User: How does this antibody Fv sit on the bacterial transcriptional repressor CzrA?

Target: MTQGPERHAIPSDDALALVADRFRALADPLRLRLLRELMDGERSVQELVSRTGILQPSVSKHLAVLRAEGIVLRRPRGASVFYSIADPSVLELCEIVCRGLERRLSGHLEALSRPATRRSARR

Starting design: VH: QVQLKESGPGLVQPSQTLSLTCTVSGFSLFWMSINWVRQATGRGLEWMGGVWASEDTLYNSALKSRLTITRDTSKSQVFLKMHSLQSEDTATYYCARAVVLPGSTGQAMHAWGQGTTVTVSS VL: DIQMTQSPASLSASLGETVTIECRASEDIEDNLAWYQQKPGKSPQLLIYNADQLYTGVPSRFSGSGSGTQYSLKINSLQSEDVASYFCQHSDPESTTFGGGTKLELK

Backbone model:
Amino acid sequence: MTQGPERHAIPSDDALALVADRFRALADPLRLRLLRELMDGERSVQELVSRTGILQPSVSKHLAVLRAEGIVLRRPRGASVFYSIADPSVLELCEIVCRGLERRLSGHLEALSRPATRRSARR
Amino acid sequence: QVQLKESGPGLVQPSQTLSLTCTVSGFSLFWMSINWVRQATGRGLEWMGGVWASEDTLYNSALKSRLTITRDTSKSQVFLKMHSLQSEDTATYYCARAVVLPGSTGQAMHAWGQGTTVTVSS
Amino acid sequence: DIQMTQSPASLSASLGETVTIECRASEDIEDNLAWYQQKPGKSPQLLIYNADQLYTGVPSRFSGSGSGTQYSLKINSLQSEDVASYFCQHSDPESTTFGGGTKLELK
């Protein structure tokens, strides 16, 4: 594995695989819902369950995926486990994508009619 | 570039309802928290409430009985409505974006509007 | 609700001096504390977040410290552009609270 170029050279195939893994971790509506809740600050697993309505085994599984990619940080605290954003730059990526999507939807709305608000898939 | 701008009436009468708009650009409201903060002349900052990234709306307990904050992500706007105005509500009203910054577990208000002054007079 | 008590309410100091502003929280806030500067006639600007982290573009003569319920903002080698009001702030997912502010003036 190599770190990204500082400016060393064209990134290796191993570096591209690491980048792809981070995108894969974000490519899930339930994980994005959990990240959106964590944008407000640190939350316990129980808070995430109650706020999202996602069952705890599923919340824990999705958080583990995000944690494996360094996107969230797990902090045990007494009888509770808390999660927070570990890498805010990932959220900058999500913001850029969302802004682009909003521009496309706004242009489409002006041409036709206001589209229905898109909702995240449930799982 | 991140920008926030407050707009609304500069002068209102007691008992009327204040309506303010925060118009944002350079970012999507879908992922961001917007807060309303006011400041009476010569006084400190008072957090009024906000809309969190999660769409939760939170209010200062002292104001929540007369305060409603809403947002319209498609218009890039956040709204503040406060009824039953009194002279003590004379202040400059700011909207501010809050984010989780590197190394932090909480949010900080890193980008502020220029503020809009509201005078409540009989 | 967490209460933030800031002291002193006002402060006069000379150019080149070091000044310290204090902020006390009513309970342990686990370093979730920010400091803001508001120059006369301007909007507040973030200086310090997470108790001791310098925000981008803020001069290194500013520093934050503290833990638990006790926090401080220090300004080393005071400059004329540091004339402002300073506010501490705590936030969590349920609420946000500002300190009462400290007005800093030049002697």
């Amino acid at each position: 594995m190599t770190q990204g170029p500082e400016r060393h050279a064209i990134p290796s195939d191993d570096a591209l695989a690491l980048v792809a893994d981070r995108f894969r971790a974000l490519a899930d509506p339930l994980r994005l819902r959990l990240l959106r809740e964590l944008m407000d600050g640190e939350r316990s697993v129980q808070e995430l369950v109650s706020r999202t309505g996602i069952l705890q085994p599923s919340v824990s599984k999705h958080l583990a995926v995000l944690r494996a990619e360094g996107i969230v940080l797990r902090r045990p605290r007494g009888a509770s486990v808390f999660y927070s954003i570990a890498d805010p730059s990932v959220l900058e990526l999500c913001e850029i994508v969302c802004r682009g999507l909003e521009r496309r939807l706004s242009g489409h709305l002006e041409a036709l009619s206001r589209p229905a608000t898109r909702r995240s898939a449930r799982r | 570039q991140v920008q926030l701008k407050e707009s609304g009436p500069g002068l209102v009468q007691p008992s009327q309802t204040l309506s303010l708009t925060c118009t944002v650009s350079g970012f999507s409201l879908f992922w961001m928290s917007i807060n309303w903060v006011r400041q009476a002349t010569g006084r400190g900052l008072e957090w009024m409430g906000g809309v969190w990234a999660s769409e939760d709306t939170l209010y200062n307990s002292a104001l929540k009985s007369r305060l409603t904050i809403t947002r319209d992500t498609s218009k890039s706007q956040v709204f503040l409505k406060m009824h039953s105005l009194q002279s003590e509500d004379t202040a400059t009203y700011y909207c501010a974006r809050a984010v989780v910054l590197p190394g932090s577990t909480g949010q900080a208000m890193h980008a502020w509007g220029q503020g809009t002054t509201v005078t409540v007079s009989s | 609700d967490i209460q933030m008590t800031q002291s002193p309410a006002s402060l006069s100091a000379s150019l080149g001096e070091t000044v310290t502003i204090e902020c006390r929280a009513s309970e342990d806030i686990e370093d979730n504390l920010a400091w803001y500067q508001q120059k006369p006639g301007k909007s507040p600007q973030l200086l310090i977040y997470n108790a001791d982290q310098l925000y981008t573009g803020v001069p290194s003569r500013f520093s934050g410290s503290g833990s638990g319920t006790q926090y401080s903002l220090k300004i080393n080698s005071l400059q004329s552009e540091d004339v402002a009001s300073y506010f501490c702030q705590h936030s969590d997912p349920e609420s946000t609270t500002f300190g009462g502010g400290t007005k800093l003036e030049l002697k």

Reply: The structures and binding outcomes here are all predictions from a modelled interface, not measurements. Numbering is sequential along each chain. HC and LC mark heavy- and light-chain residues, and unmarked residues are CzrA's.

In CDR-H1, HC Trp31 lies against helical residues including Leu32, Arg36, Cys94 and Cys98. CDR-H2 meets Arg36, Asp40 and Arg51, CDR-H3 reaches Glu42 and Pro88, and LC Glu30 forms salt bridges with Arg75 and Arg77.

User: What does HC p.Met32Arg do?

Reply: It is predicted to strengthen binding. In CDR-H1, methionine merely rests against Glu95. Arginine keeps that contact and adds a salt bridge, which probably outweighs the hydrogen bonds lost from CDR-H3 to the Met39 and Glu42 backbones. This mutant becomes the running best.

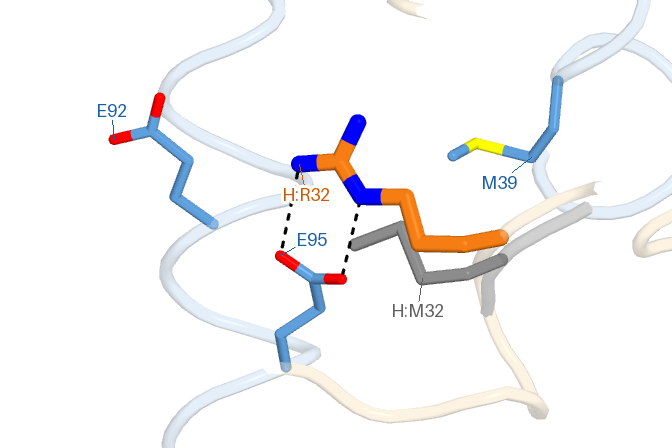
HC p.Met32Arg, with the old side chain gray, the new one orange, and target Met39, Glu92 and Glu95 blue. In every panel, a dashed line is a polar contact in that particular model; the description keeps to bonds found in a majority of the models.

User: And HC p.Ala53Glu?

Reply: The calculation strongly disfavors it. This CDR-H2 alanine touches Met39 while its backbone hydrogen-bonds to Arg36 and Asp40. The mutant cannot be placed reliably, perhaps because a larger, acidic side chain fits poorly beside Asp40. Alanine stays.

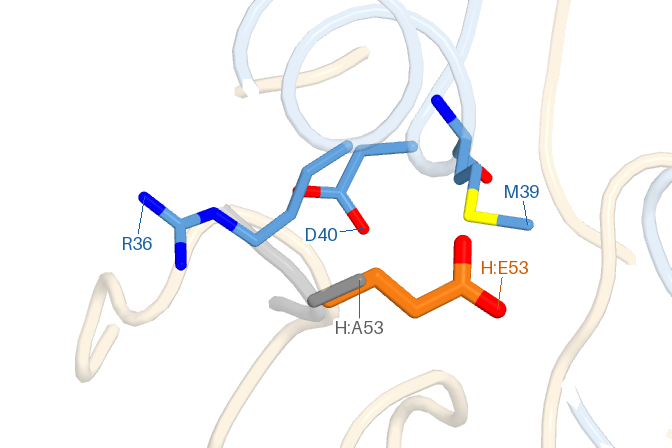
HC p.Ala53Glu with target Arg36, Met39 and Asp40.

User: What about HC p.Gly26Asp/p.Val100Trp?

Reply: The pair comes out far behind in the prediction and is dropped. HC position 26 only grazes Arg99 either way. In CDR-H3, HC Val100 nestles against Met39, Ile85 and Pro88, whereas tryptophan lies on Asp40 and Gly41 in a shifted pose. Losing that hydrophobic fit is a plausible cause, though neither mutation is tested alone.

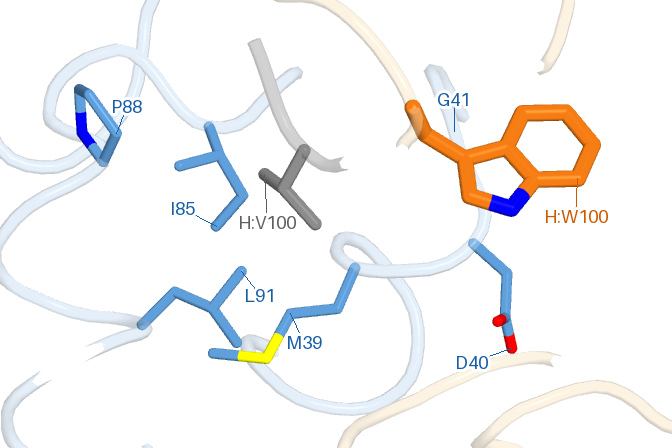
HC p.Val100Trp with target Met39, Asp40, Gly41, Ile85 and Pro88.

User: How does HC p.Phe27Glu/p.Phe30Trp/p.Ser54Tyr fare?

Reply: It is predicted to bind more weakly, and in a different orientation. HC position 27 moves from the fringe of Glu95 and Arg99 to face the like-charged Asp14. HC position 30 loses Arg36 and finds no stable partner. HC position 54 trades hydrogen bonds to Asp40 and Arg51 for contact with Leu73 and Ala86. No single mutation can be blamed, and none is kept.

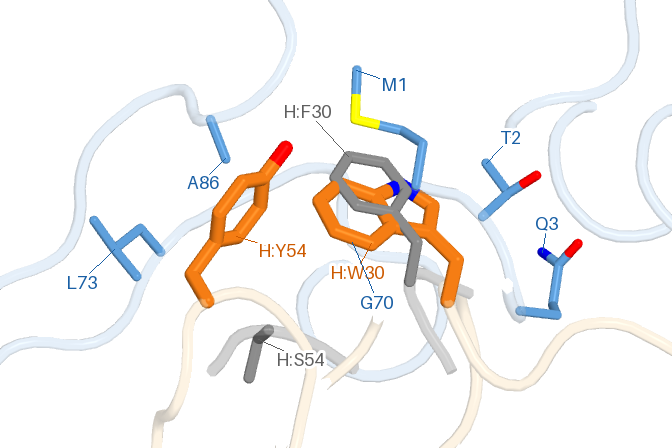
HC p.Phe30Trp/p.Ser54Tyr near target Leu73 and Ala86, with the old binder overlaid on the new pose.

User: What happens with HC p.Trp52Asp?

Reply: The modelled interface improves. The CDR-H2 tryptophan leans on Asp40, while aspartate forms a salt bridge with Arg51, and HC Ser54 gains a hydrogen bond to Glu37. These gains apparently offset the aspartate's nearness to Glu37 and the loss of HC Ala53's backbone hydrogen bonds. The mutation carries forward.

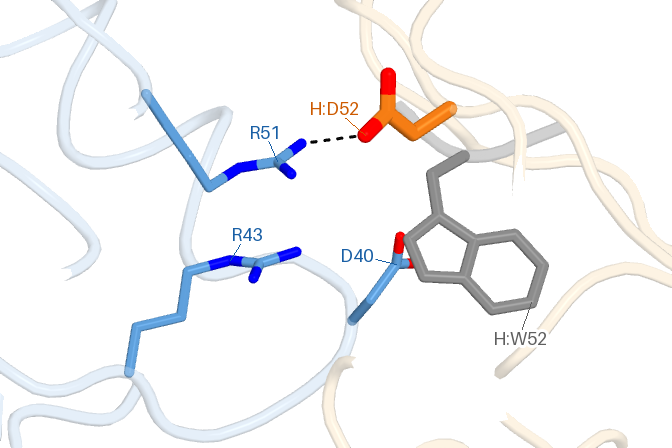
HC p.Trp52Asp with target Asp40, Arg43 and Arg51.

User: And HC p.Phe30Glu/p.Pro102Ile/p.Gln107Asn?

Reply: This is predicted to weaken binding greatly. In the running best, HC Phe30 contacts Arg36 and Cys98, HC Pro102 meets Pro88, and HC Gln107 shares a backbone hydrogen bond with Asp40. The mutant has no dependable pose to show which change matters, and it is set aside.

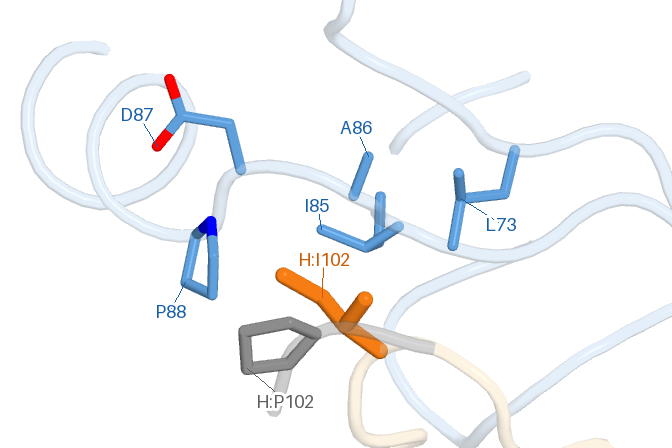
HC p.Pro102Ile overlaid on the earlier pose, near target Ala86, Asp87 and Pro88.

User: What about LC p.Pro93Trp?

Reply: The modelled interface deteriorates sharply. The CDR-L3 proline sits against Glu47, and the mutant finds no convincing placement. Added bulk or an altered loop shape could be responsible. Proline remains.

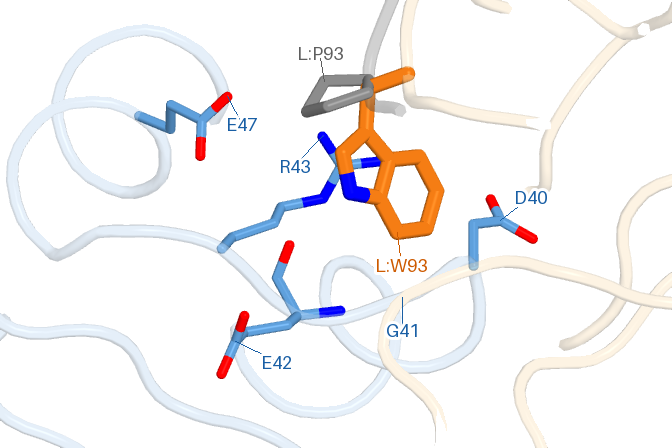
LC p.Pro93Trp with target Gly41, Glu42, Arg43 and Glu47.

User: How about HC p.Ser28Leu/p.Val100Tyr/p.Gly103Arg?

Reply: It is heavily disfavored by the calculation, so the running best stands. Beforehand, HC Ser28 hydrogen-bonds to Glu102, HC Val100 fits among Met39, Ile85, Pro88 and Leu91, and HC Gly103 pairs its backbone with Ile85's. Afterward the pose is uncertain, possibly because the larger residues crowd CDR-H3.

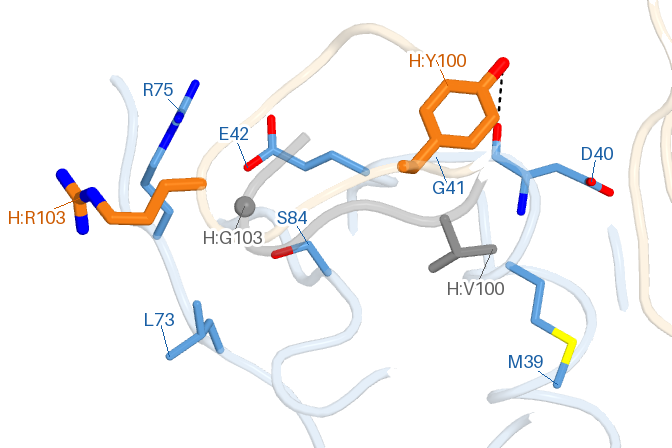
HC p.Val100Tyr/p.Gly103Arg with target Met39, Glu42, Arg75 and Ser84.

User: And HC p.Val100Tyr alone?

Reply: It is predicted to bind far more weakly and is discarded. Valine's hydrophobic contacts give way to no trustworthy pose, so tyrosine alone could account for the triple mutant's result. Together with the tryptophan mutant, this suggests the patch has little room for an aromatic ring.

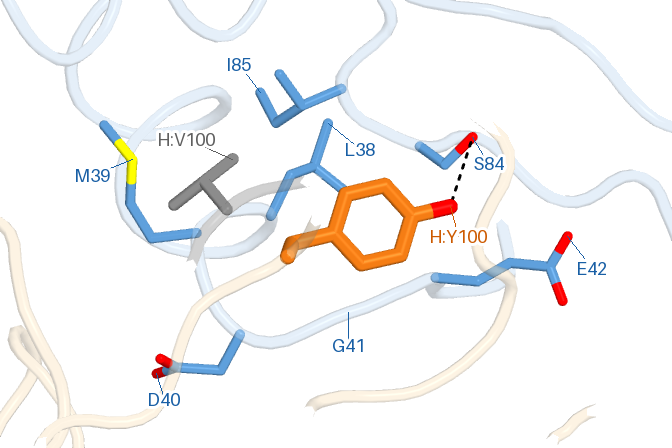
HC p.Val100Tyr with target Met39, Asp40, Ser84 and Ile85.

User: What does HC p.Pro102Ala/p.Thr105Arg do?

Reply: It comes out ahead in the prediction and becomes the running best. Alanine keeps proline's contact with Pro88 and adds Ala86. Arginine keeps threonine's contact with Glu42 and also reaches Arg75, despite their like charges. Broader CDR-H3 packing may explain the gain, but the credit cannot be divided.

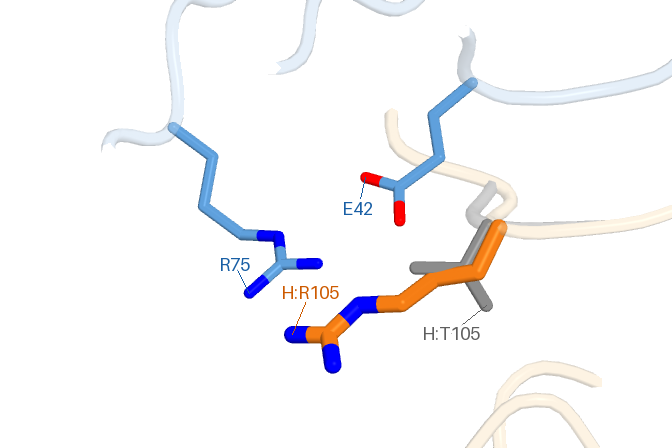
HC p.Thr105Arg with target Glu42 and Arg75.

User: What about HC p.Ser28Phe?

Reply: Predicted binding is essentially unchanged. Serine now only brushes Glu95 and Glu102, whereas phenylalanine lies along Glu95, Cys98, Arg99 and Glu102. However, HC Phe30 loses its backbone hydrogen bond to Arg36, and HC Trp31 loses Met39 and Glu95. Gains and losses seem to cancel, and the running best stays as it is.

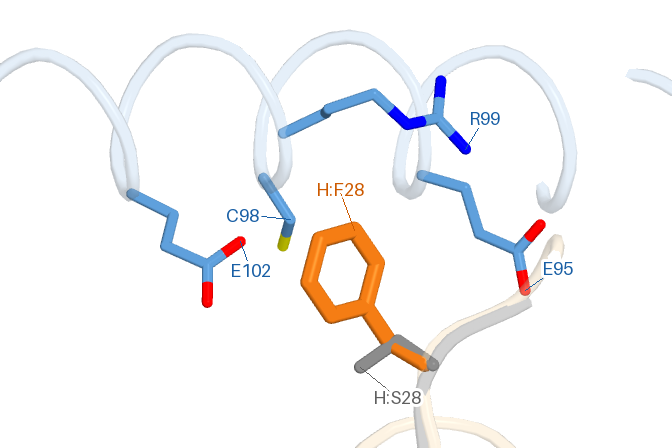
HC p.Ser28Phe with target Glu95, Cys98, Arg99 and Glu102.

User: And HC p.Ser28Phe/p.Ser104Leu with LC p.Glu30Asp?

Reply: The calculation favors this mutant, and all three mutations carry forward. Phenylalanine covers the same stretch of helix, again costing its neighbors some contacts. HC Leu104 retains serine's backbone hydrogen bond to Glu42 and adds packing against Gly41. In CDR-L1, the shorter LC Asp30 keeps the salt bridges to Arg75 and Arg77, though it nears the acidic Glu42, and LC Asp28 gains a bridge to Arg77. Since phenylalanine alone is neutral, the benefit probably involves one or both of the other mutations.

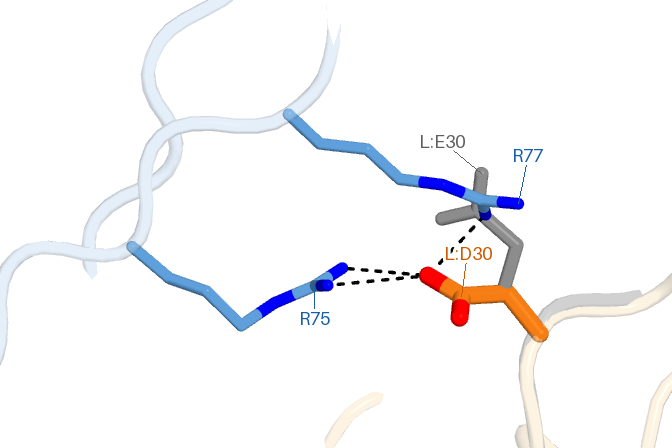
LC p.Glu30Asp with target Arg75 and Arg77.

User: How does HC p.Phe28Leu/p.Val99Ala/p.Gly103Leu fare?

Reply: It falls far behind in the prediction and is not kept. It alters HC Phe28 on the helix, HC Val99 at the edge of Met39, and HC Gly103 against the Ile85 backbone, and no reliable pose results. Both mutants that replace this glycine fare badly, hinting that a large side chain does not fit, but neither isolates it.

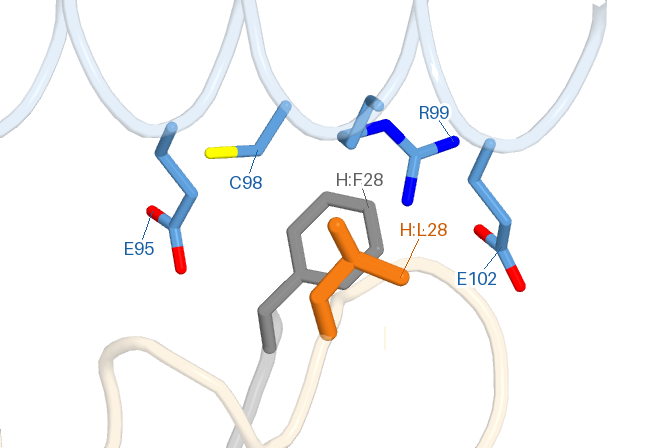
HC p.Phe28Leu with target Glu95, Cys98, Arg99 and Glu102.

User: What happens with HC p.Arg105Pro?

Reply: It is predicted to weaken binding, so arginine stays. Proline touches Glu42 instead of Arg75, removing a like-charge pairing. Yet HC Leu104 loses Gly41, LC Asp28 loses Arg77, and HC Gln107 exchanges its backbone pairing with Asp40 for another hydrogen bond to that residue. Proline's rigid backbone may reshape the loop.

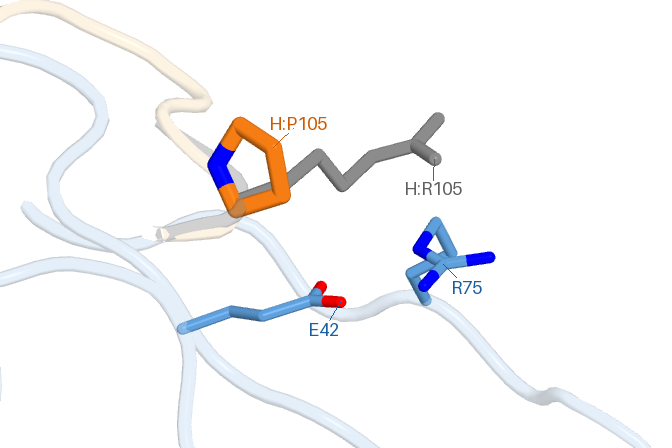
HC p.Arg105Pro with target Glu42 and Arg75.

User: Which design is best overall, and what does this target want?

Reply: The best carries HC p.Ser28Phe/p.Met32Arg/p.Trp52Asp/p.Pro102Ala/p.Ser104Leu/p.Thr105Arg and LC p.Glu30Asp. It is predicted to bind far more tightly than the start, with a confidently modelled interface.

Final design: VH: QVQLKESGPGLVQPSQTLSLTCTVSGFFLFWRSINWVRQATGRGLEWMGGVDASEDTLYNSALKSRLTITRDTSKSQVFLKMHSLQSEDTATYYCARAVVLAGLRGQAMHAWGQGTTVTVSS VL: DIQMTQSPASLSASLGETVTIECRASEDIDDNLAWYQQKPGKSPQLLIYNADQLYTGVPSRFSGSGSGTQYSLKINSLQSEDVASYFCQHSDPESTTFGGGTKLELK

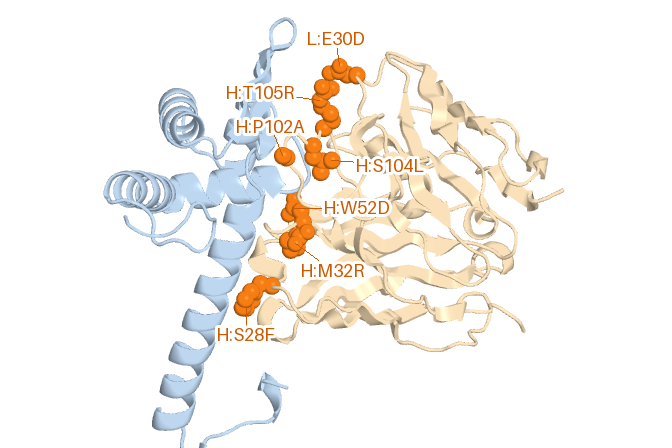
The final complex, with the target pale blue, the binder pale orange and the changed side chains as orange spheres.

The predictions favor acidic side chains facing CzrA's arginines: HC Asp52 and HC Asp56 at Arg51, and LC Asp28 and LC Asp30 at the Arg75 and Arg77 patch. Aromatics at HC positions 28, 30 and 31 cover the helices around Arg36 and Cys98. Arginine is favored at HC position 32, although in the final model it rests on Leu91 without its earlier Glu95 salt bridge.

In CDR-H3, they favor compact HC Val100 against Met39, Ile85 and Leu91, within a loop whose backbone bonds to Asp40, Glu42 and Ile85. They disfavor aromatics at HC position 100, glutamate at HC position 53, proline at HC position 105, tryptophan at LC position 93 and, less certainly, bulky replacements for HC Gly103.